Interviewer: The target is a PRTase-CE domain-containing protein from a marine sediment metagenome: MRFRCASHLGDIFMWPKEYGQLVDRIADQLEALRKKQSFTGMVFRGQSGAALAYPLSARLHIPLICVRKQGEQSHGSDVEGPQANVRRFIILDDFIETGQTIKDLLKAMDDQNKWNKPSKHNKVRCSGIVLYAEGYSEYWSKKFFTYKKKKIPIHYWG

The starting design is a 64-residue minibinder: NAALEAELESVLKQSHVVYMQIKALSKKADENPSDEIYDQLYALQVIYKDLRLAAWRVRDKLAQ

The predicted pose of the binder on its target:
């Protein structure tokens, strides 16, 4: 039976060798980033996020935090993650078009702080955004993503 | 390096066009699947991969 590859995920669905090479490249970039920045978790959403998050987590031993879309509406997020304290996280995504996915993920993590009311030391905070695919938007060369007057570093390919 | 950044922007613009073509053709394929549409989607995916590799080469040069 012949299936359709209808997204920018052709490496994942059609070319397992290129998929492995993509994972290797991003893993090397994440290892280099870990030497410069402290983070203990990776936040992702959707199939494109999952495709890299799961092999990277298994290889690098970095826990995952999954933010699910609850269908079509934006009532609170369905957030699943480790029962251990994560204080610093990166966002893993393919590319930034409008920035709405990044805003949604950051809001979901802010809501976790509001609902669980951790001590100041135990609040989760974003330390960076790691993009693994190529896309074009106003963000193609930006070094920072601005959210609530904070500048969050953007890392292209780690 | 302004020349390499201009090259990267050009490659990324081409990638965006191909991405939009994949999305449009995928919607058509949802309505009326065929071997012809699947061949066209495959050809677009090959082009998109080649553009990603071109972008990687430019980014590697910028990192030097």
């Amino acid at each position: 039976m012949r299936f359709r590859c209808a997204s920018h995920l052709g490496d994942i669905f059609m070319w397992p060798k290129e998929y492995g090479q993509l994972v290797d490249r991003i893993a090397d970039q994440l290892e280099a980033l870990r030497k410069k920045q402290s983070f203990t978790g990776m936040v992702f959403r959707g199939q494109s996020g999952a495709a890299l998050a799961y092999p990277l987590s298994a290889r690098l031993h970095i826990p995952l935090i999954c933010v699910r879309k609850q269908g079509e509406q934006s009532h609170g997020s369905d957030v699943e993650g480790p029962q251990a304290n994560v204080r610093r996280f990166i966002i893993l995504d393919d590319f930034i078009e409008t920035g709405q996915t990044i805003k949604d993920l950051l809001k979901a993590m802010d809501d976790q702080n509001k609902w669980n009311k951790p001590s100041k030391h135990n609040k989760v905070r974003c330390s960076g955004i790691v993009l693994y695919a190529e896309g074009y938007s106003e963000y193609w060369s930006k070094k920072f993503f601005t959210y609530k007057k904070k500048k969050i570093p953007i890392h292209y390919w780690g | 390096n302004a020349a390499l950044e201009a090259e990267l922007e050009s490659v990324l613009k081409q990638s965006h066009v191909v991405y939009m073509q994949i999305k449009a053709l995928s919607k058509k394929a949802d309505e009326n699947p065929s071997d012809e549409i699947y061949d066209q989607l495959y050809a677009l995916q090959v082009i998109y991969k080649d553009l990603r590799l071109a972008a990687w080469r430019v980014r590697d040069k910028l990192a030097q």

Where do they meet?

Designer: The binder's two helices cover a target surface that includes Arg2 to His8, a helical stretch from Asp11 to Arg25, Glu134, Trp140 and the C-terminus. All structures and binding effects here come from computation, not measurement.

Interviewer: The first round changes binder tyrosine 19 to phenylalanine and glutamine 45 to methionine. Tyr19 rests on target His8; Gln45 touches target Cys5, Met14 and Trp15 and hydrogen-bonds to Ser7's backbone.

Designer: Computed binding goes up, and this becomes the parent sequence. Phe19 lies against target Ser7 and His8, and Met45 against Phe3, Cys5 and Met14. That largely nonpolar patch plausibly suits methionine, though either change could be responsible.

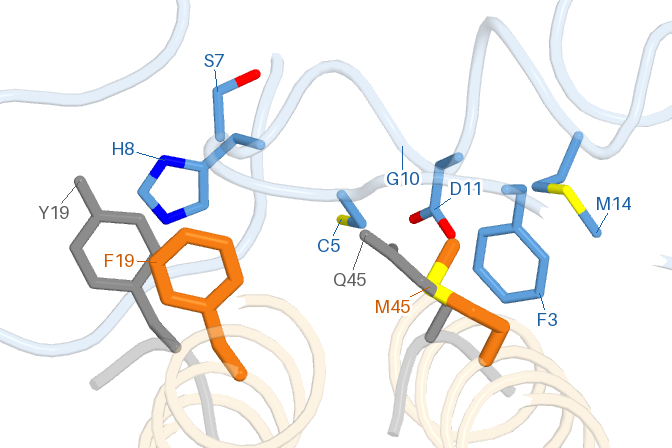
Glutamine 45 to methionine and tyrosine 19 to phenylalanine near target Cys5, His8 and Met14, with old side chains gray, new ones orange and target residues blue. Dashes in these pictures mark polar contacts in a single prediction; the text counts only contacts that most of the models share.

Interviewer: What about serine 15 to lysine? The serine hydrogen-bonds to the backbone of target Glu134.

Designer: It is predicted to be beneficial and carries forward. Lys15 forms a salt bridge with that glutamate, probably because it has the reach and positive charge that serine lacks.

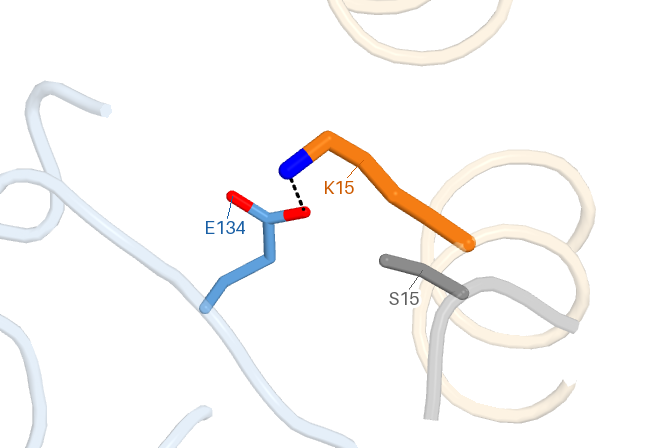
Serine 15 to lysine, beside target Glu134.

Interviewer: Next come lysine 23 to glutamine, aspartate 30 to glutamine and aspartate 60 to serine. Lys23 grazes target Ala6, while the aspartates pair with target Arg4 and Arg25, respectively.

Designer: The design ranks far lower. Gln23 still grazes Ala6 and Gln30 touches Arg4, but both salt bridges disappear, and binder Trp56 loses target Gln21 and Leu22. Removing the acids opposite two arginines is the likely cost.

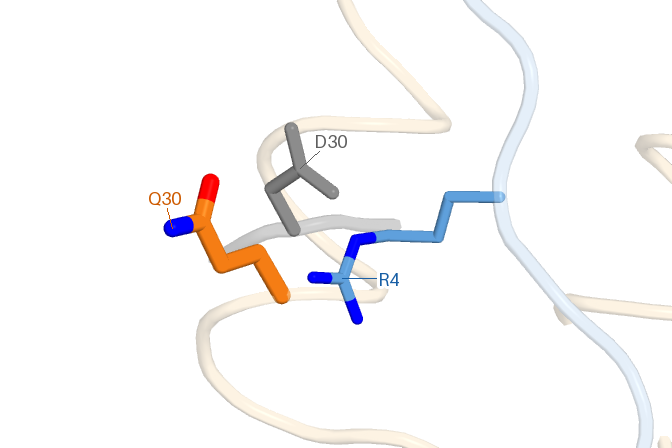
Aspartate 30 to glutamine, beside target Arg4.

Interviewer: And glutamate 9 to proline, where the glutamate leans on target Trp140?

Designer: That is predicted to be neutral, so the parent sequence stays. Pro9 only brushes Trp140, suggesting that this contact matters little.

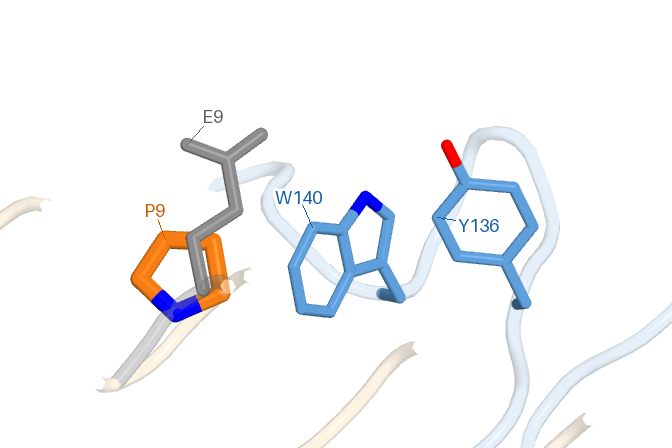
Glutamate 9 to proline, near target Tyr136 and Trp140.

Interviewer: Take histidine 16 to aspartate, tyrosine 42 to leucine and tyrosine 48 to leucine. On the target, His16 meets Gly135 and Tyr136, Tyr42 covers Met14 and Trp15, and Tyr48 touches Asp11.

Designer: Computed binding drops sharply. Asp16 and Leu48 keep those contacts, but Leu42 loses Met14. Smaller side chains may cover the surface less well than rings, though no single change can be blamed.

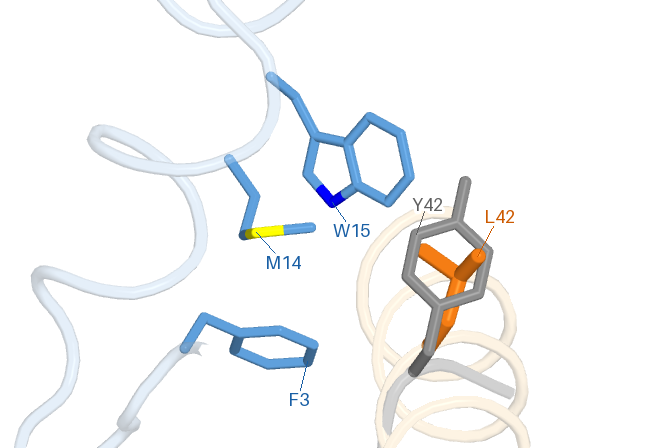
Tyrosine 42 to leucine, near target Met14 and Trp15.

Interviewer: Serine 26 hydrogen-bonds to the backbone of target Cys5. What does serine 26 to tryptophan do?

Designer: It is predicted to be strongly deleterious. Trp26 keeps the bond and spreads over target Ala6, Ser7 and His8, but the binder shifts and its Asp30 loses the salt bridge to target Arg4. The ring seems too bulky for the original fit.

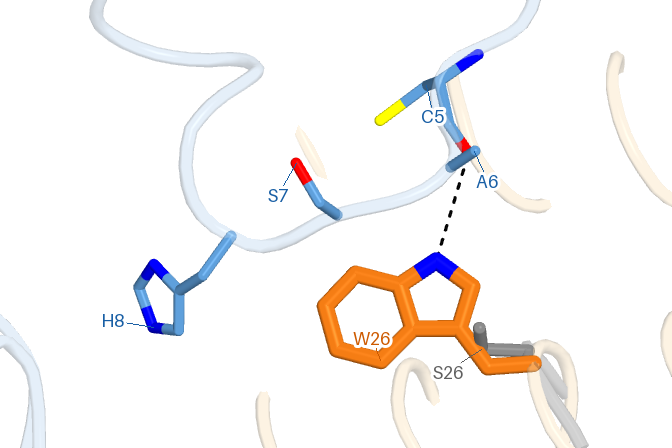
Serine 26 to tryptophan near target Cys5 to His8, with the old binder laid onto the new pose.

Interviewer: Now phenylalanine 19 to histidine and methionine 45 to histidine. Phe19 contacts target Ser7 and His8, and Met45 contacts target Phe3, Cys5, Gly10 and Met14.

Designer: This pair ranks lower. His19 hydrogen-bonds to target His8 and Glu134, while His45 bonds to Cys5's backbone and loses Phe3. Burying polar groups means shedding their water, and the new bonds may not repay that cost.

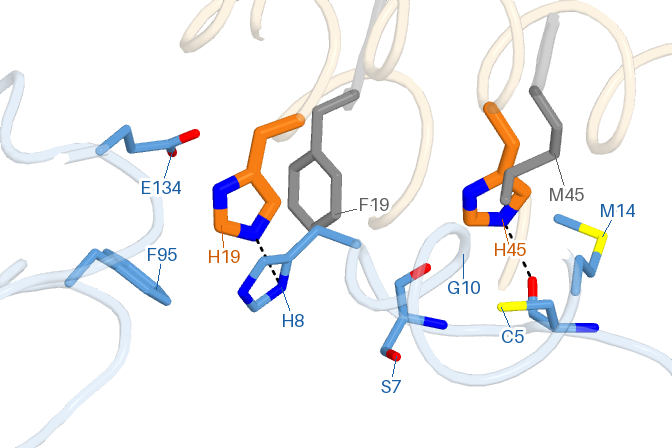
Methionine 45 to histidine and phenylalanine 19 to histidine, near target Cys5, His8, Met14 and Glu134.

Interviewer: How does leucine 41 to tyrosine fare? The leucine sits against target Phe3.

Designer: Computed binding is about the same, and the change is not kept. Tyr41 meets target Arg4 and hydrogen-bonds to Cys5's backbone, while binder Met45 loses Cys5. The gains and losses may cancel.

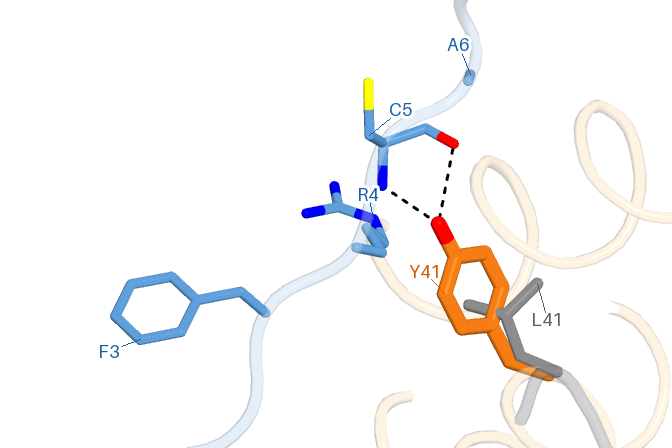
Leucine 41 to tyrosine, near target Phe3, Arg4 and Cys5.

Interviewer: Consider leucine 12 to isoleucine, arginine 52 to lysine and alanine 55 to lysine. Leu12 touches target Glu134 and Trp140, Arg52 pairs with target Asp11 and bonds to Tyr132's backbone, and Ala55 has no lasting contact.

Designer: Together they are predicted to improve binding, giving a new parent sequence. Ile12 retains Trp140, and Lys52 retains the Asp11 salt bridge. Lys55 pairs with Glu134 and hydrogen-bonds to the backbone of target Gly158, as binder Arg59 now does too. Added positive charge near these acidic groups could explain the gain, but Lys55 is never tested alone.

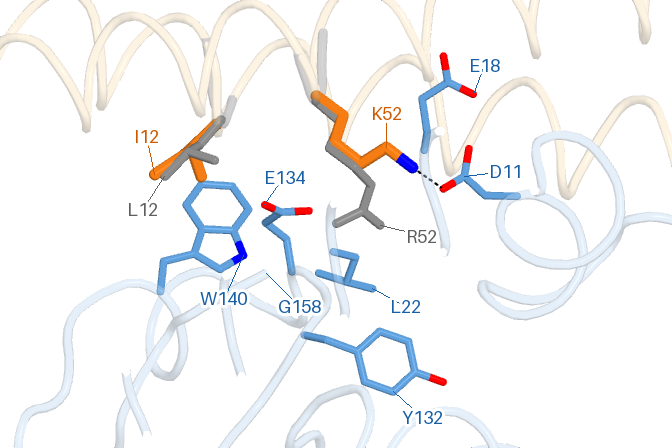
Arginine 52 to lysine and leucine 12 to isoleucine, near target Asp11, Glu134 and Trp140.

Interviewer: Then isoleucine 22 to methionine, lysine 49 to isoleucine and aspartate 60 to glutamate? On the target, Ile22 skims Cys5, Lys49 lies along Trp15 and Glu18, and Asp60 pairs with Arg25.

Designer: That combination ranks much lower. The binder has no reliably predicted placement, so there are no contacts to explain why, even with the charge at 60 preserved.

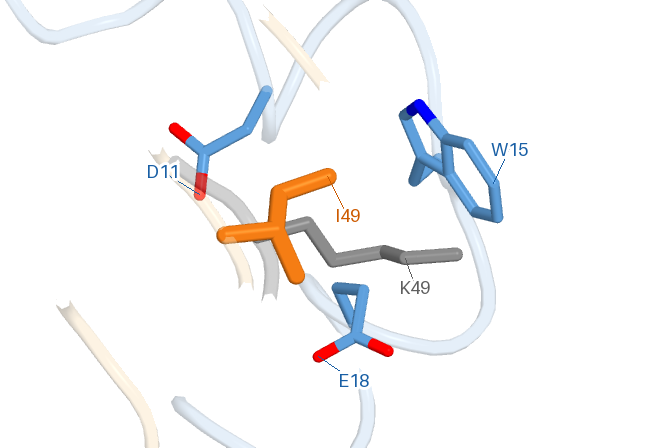
Lysine 49 to isoleucine, near target Trp15 and Glu18.

Interviewer: What of proline 33 to glycine with tyrosine 48 to phenylalanine? Pro33 sits in the binder's loop without steady target contact; Tyr48 touches target Asp11 and hydrogen-bonds to His8.

Designer: The pair is predicted to be neutral and is set aside. Gly33 stays clear of the target, and Phe48 keeps Asp11 without the His8 bond, so the hydroxyl appears dispensable.

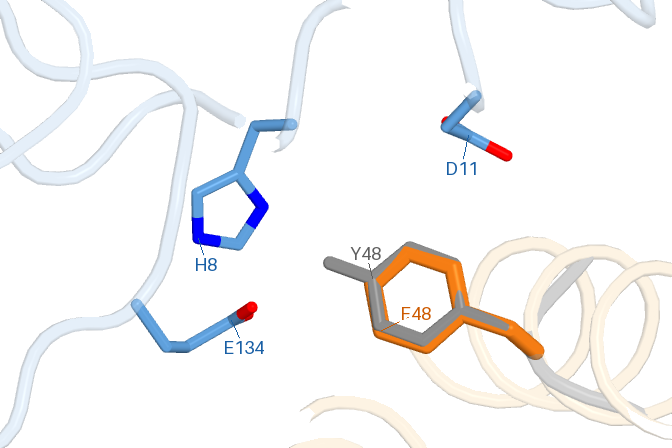
Tyrosine 48 to phenylalanine, near target His8 and Asp11.

Interviewer: And asparagine 32 to glycine with proline 33 to glycine? Neither loop residue engages the target consistently.

Designer: Computed binding hardly moves, and the parent sequence stands. The glycines make no steady contact either, which probably explains the tolerance.

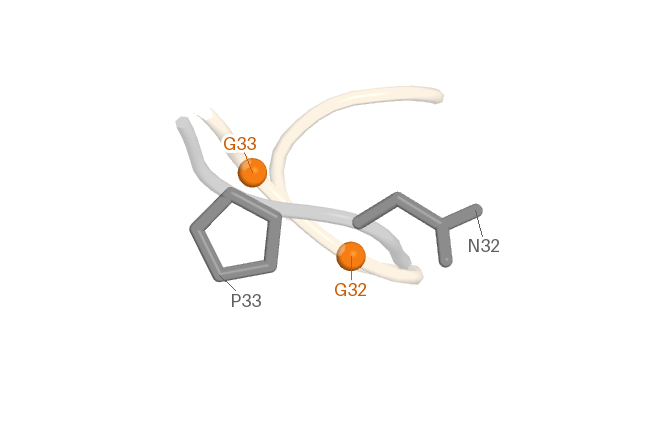
Proline 33 to glycine and asparagine 32 to glycine, with no target residue close enough to draw.

Interviewer: Another round has phenylalanine 19 to leucine, lysine 49 to arginine and lysine 52 to threonine. Their target partners are Ser7 and His8, Trp15 and Glu18, and Asp11, respectively.

Designer: It is predicted to impair binding. Leu19 keeps His8 but trades Ser7 for target Gly135 and Tyr136, Arg49 keeps both partners, and Thr52 scarcely reaches Asp11. Losing the salt bridge, the phenyl ring or both may be responsible.

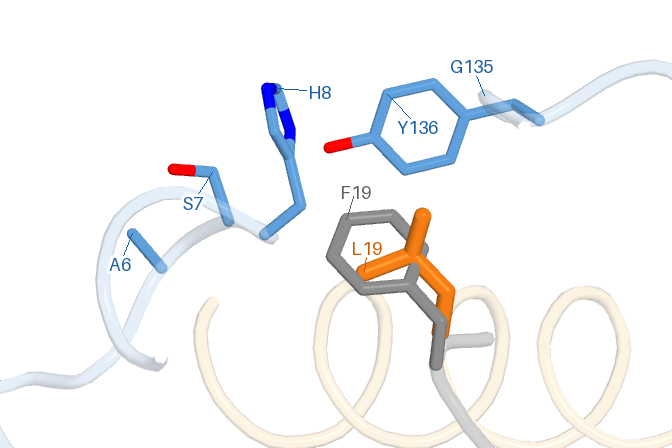
Phenylalanine 19 to leucine, near target Ser7, His8 and Tyr136.

Interviewer: Suppose we pair aspartate 30 to isoleucine with aspartate 60 to asparagine, at the salt bridges to target Arg4 and Arg25.

Designer: Computed binding goes down steeply. Ile30 touches Arg4 without a charge to offer, Asn60 loses steady contact, and binder Trp56 again leaves target Gln21 and Leu22. Asparagine is shaped much like aspartate, which points to charge mattering, although the changes come together.

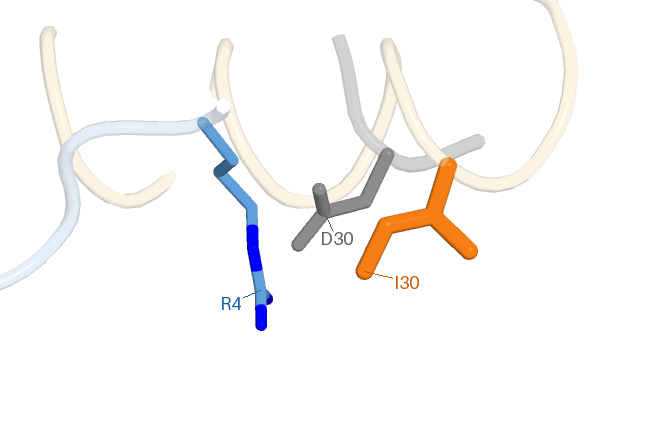
Aspartate 30 to isoleucine, beside target Arg4.

Interviewer: What about aspartate 30 to methionine and lysine 52 to valine? These residues pair with target Arg4 and Asp11, respectively.

Designer: The result ranks lower. Met30 lies against Arg4, and Val52 makes only glancing contact with Asp11. Nonpolar contact apparently cannot replace the two salt bridges.

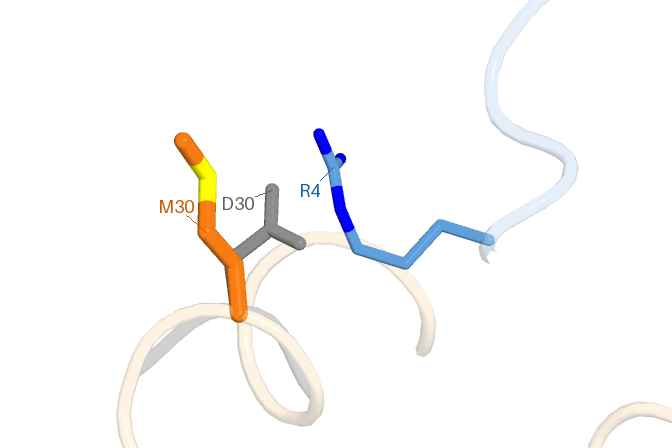
Aspartate 30 to methionine, beside target Arg4.

Interviewer: And phenylalanine 19 to histidine, serine 26 to glutamate and lysine 49 to arginine? On the target, Phe19 meets Ser7 and His8, Ser26 meets Ala6, and Lys49 meets Trp15 and Glu18.

Designer: They are predicted to be deleterious. His19 moves to target Tyr136, Glu26 only brushes Arg4 and Cys5, and Arg49 keeps its contacts. Looser packing along target Ala6 to His8 is a plausible cause.

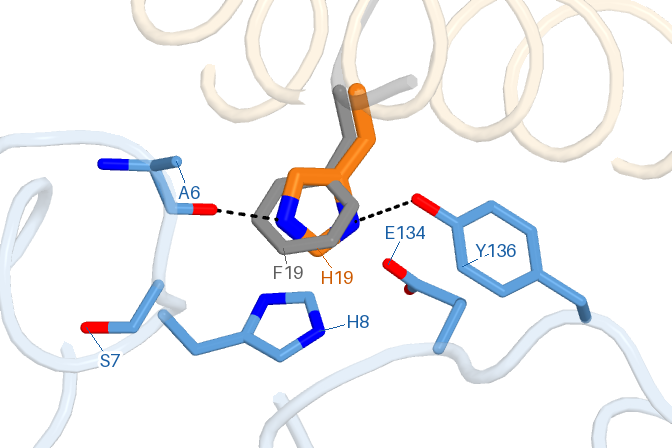
Phenylalanine 19 to histidine, near target Ser7, His8 and Tyr136.

Interviewer: Which design comes out best overall?

Designer: The one carrying Ile12, Lys15, Phe19, Met45, Lys52 and Lys55. It ranks far higher than the start, with a confidently predicted interface: NAALEAELESVIKQKHVVFMQIKALSKKADENPSDEIYDQLYALMVIYKDLKLAKWRVRDKLAQ

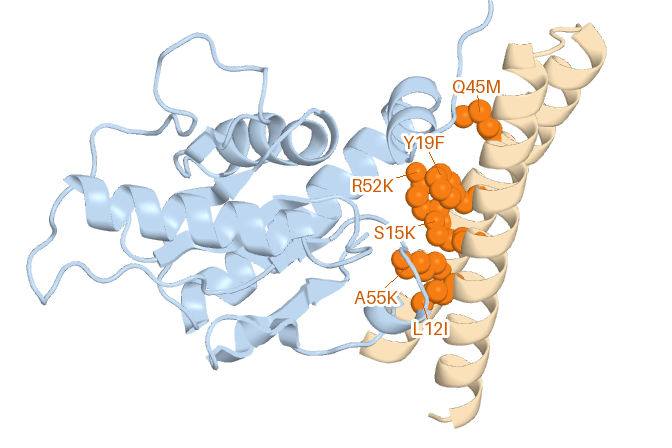
The final complex, with the target pale blue, the binder pale orange and side chains that differ from the start as orange spheres.

Interviewer: So what does this target want from a binder?

Designer: The predictions favor matched charges around a nonpolar center. That means binder aspartates at 30 and 60 facing target Arg4 and Arg25, lysines at 15 and 55 facing Glu134, and a long positive side chain at 52 facing Asp11.

For packing, they favor binder Phe19 on target Ser7 and His8, Met45 on Cys5 and Met14, Tyr42 on Met14 and Trp15, and Trp56 on Gln21, Leu22 and Arg25. Binder position 48 accepts tyrosine or phenylalanine, while 9, 32, 33 and 41 tolerate the changes tried.

They disfavor bulk at 26, histidine at 19 or 45, and neutralizing the salt bridges. Only the warning about bulk rests on an isolated change; the others are inferred from combinations.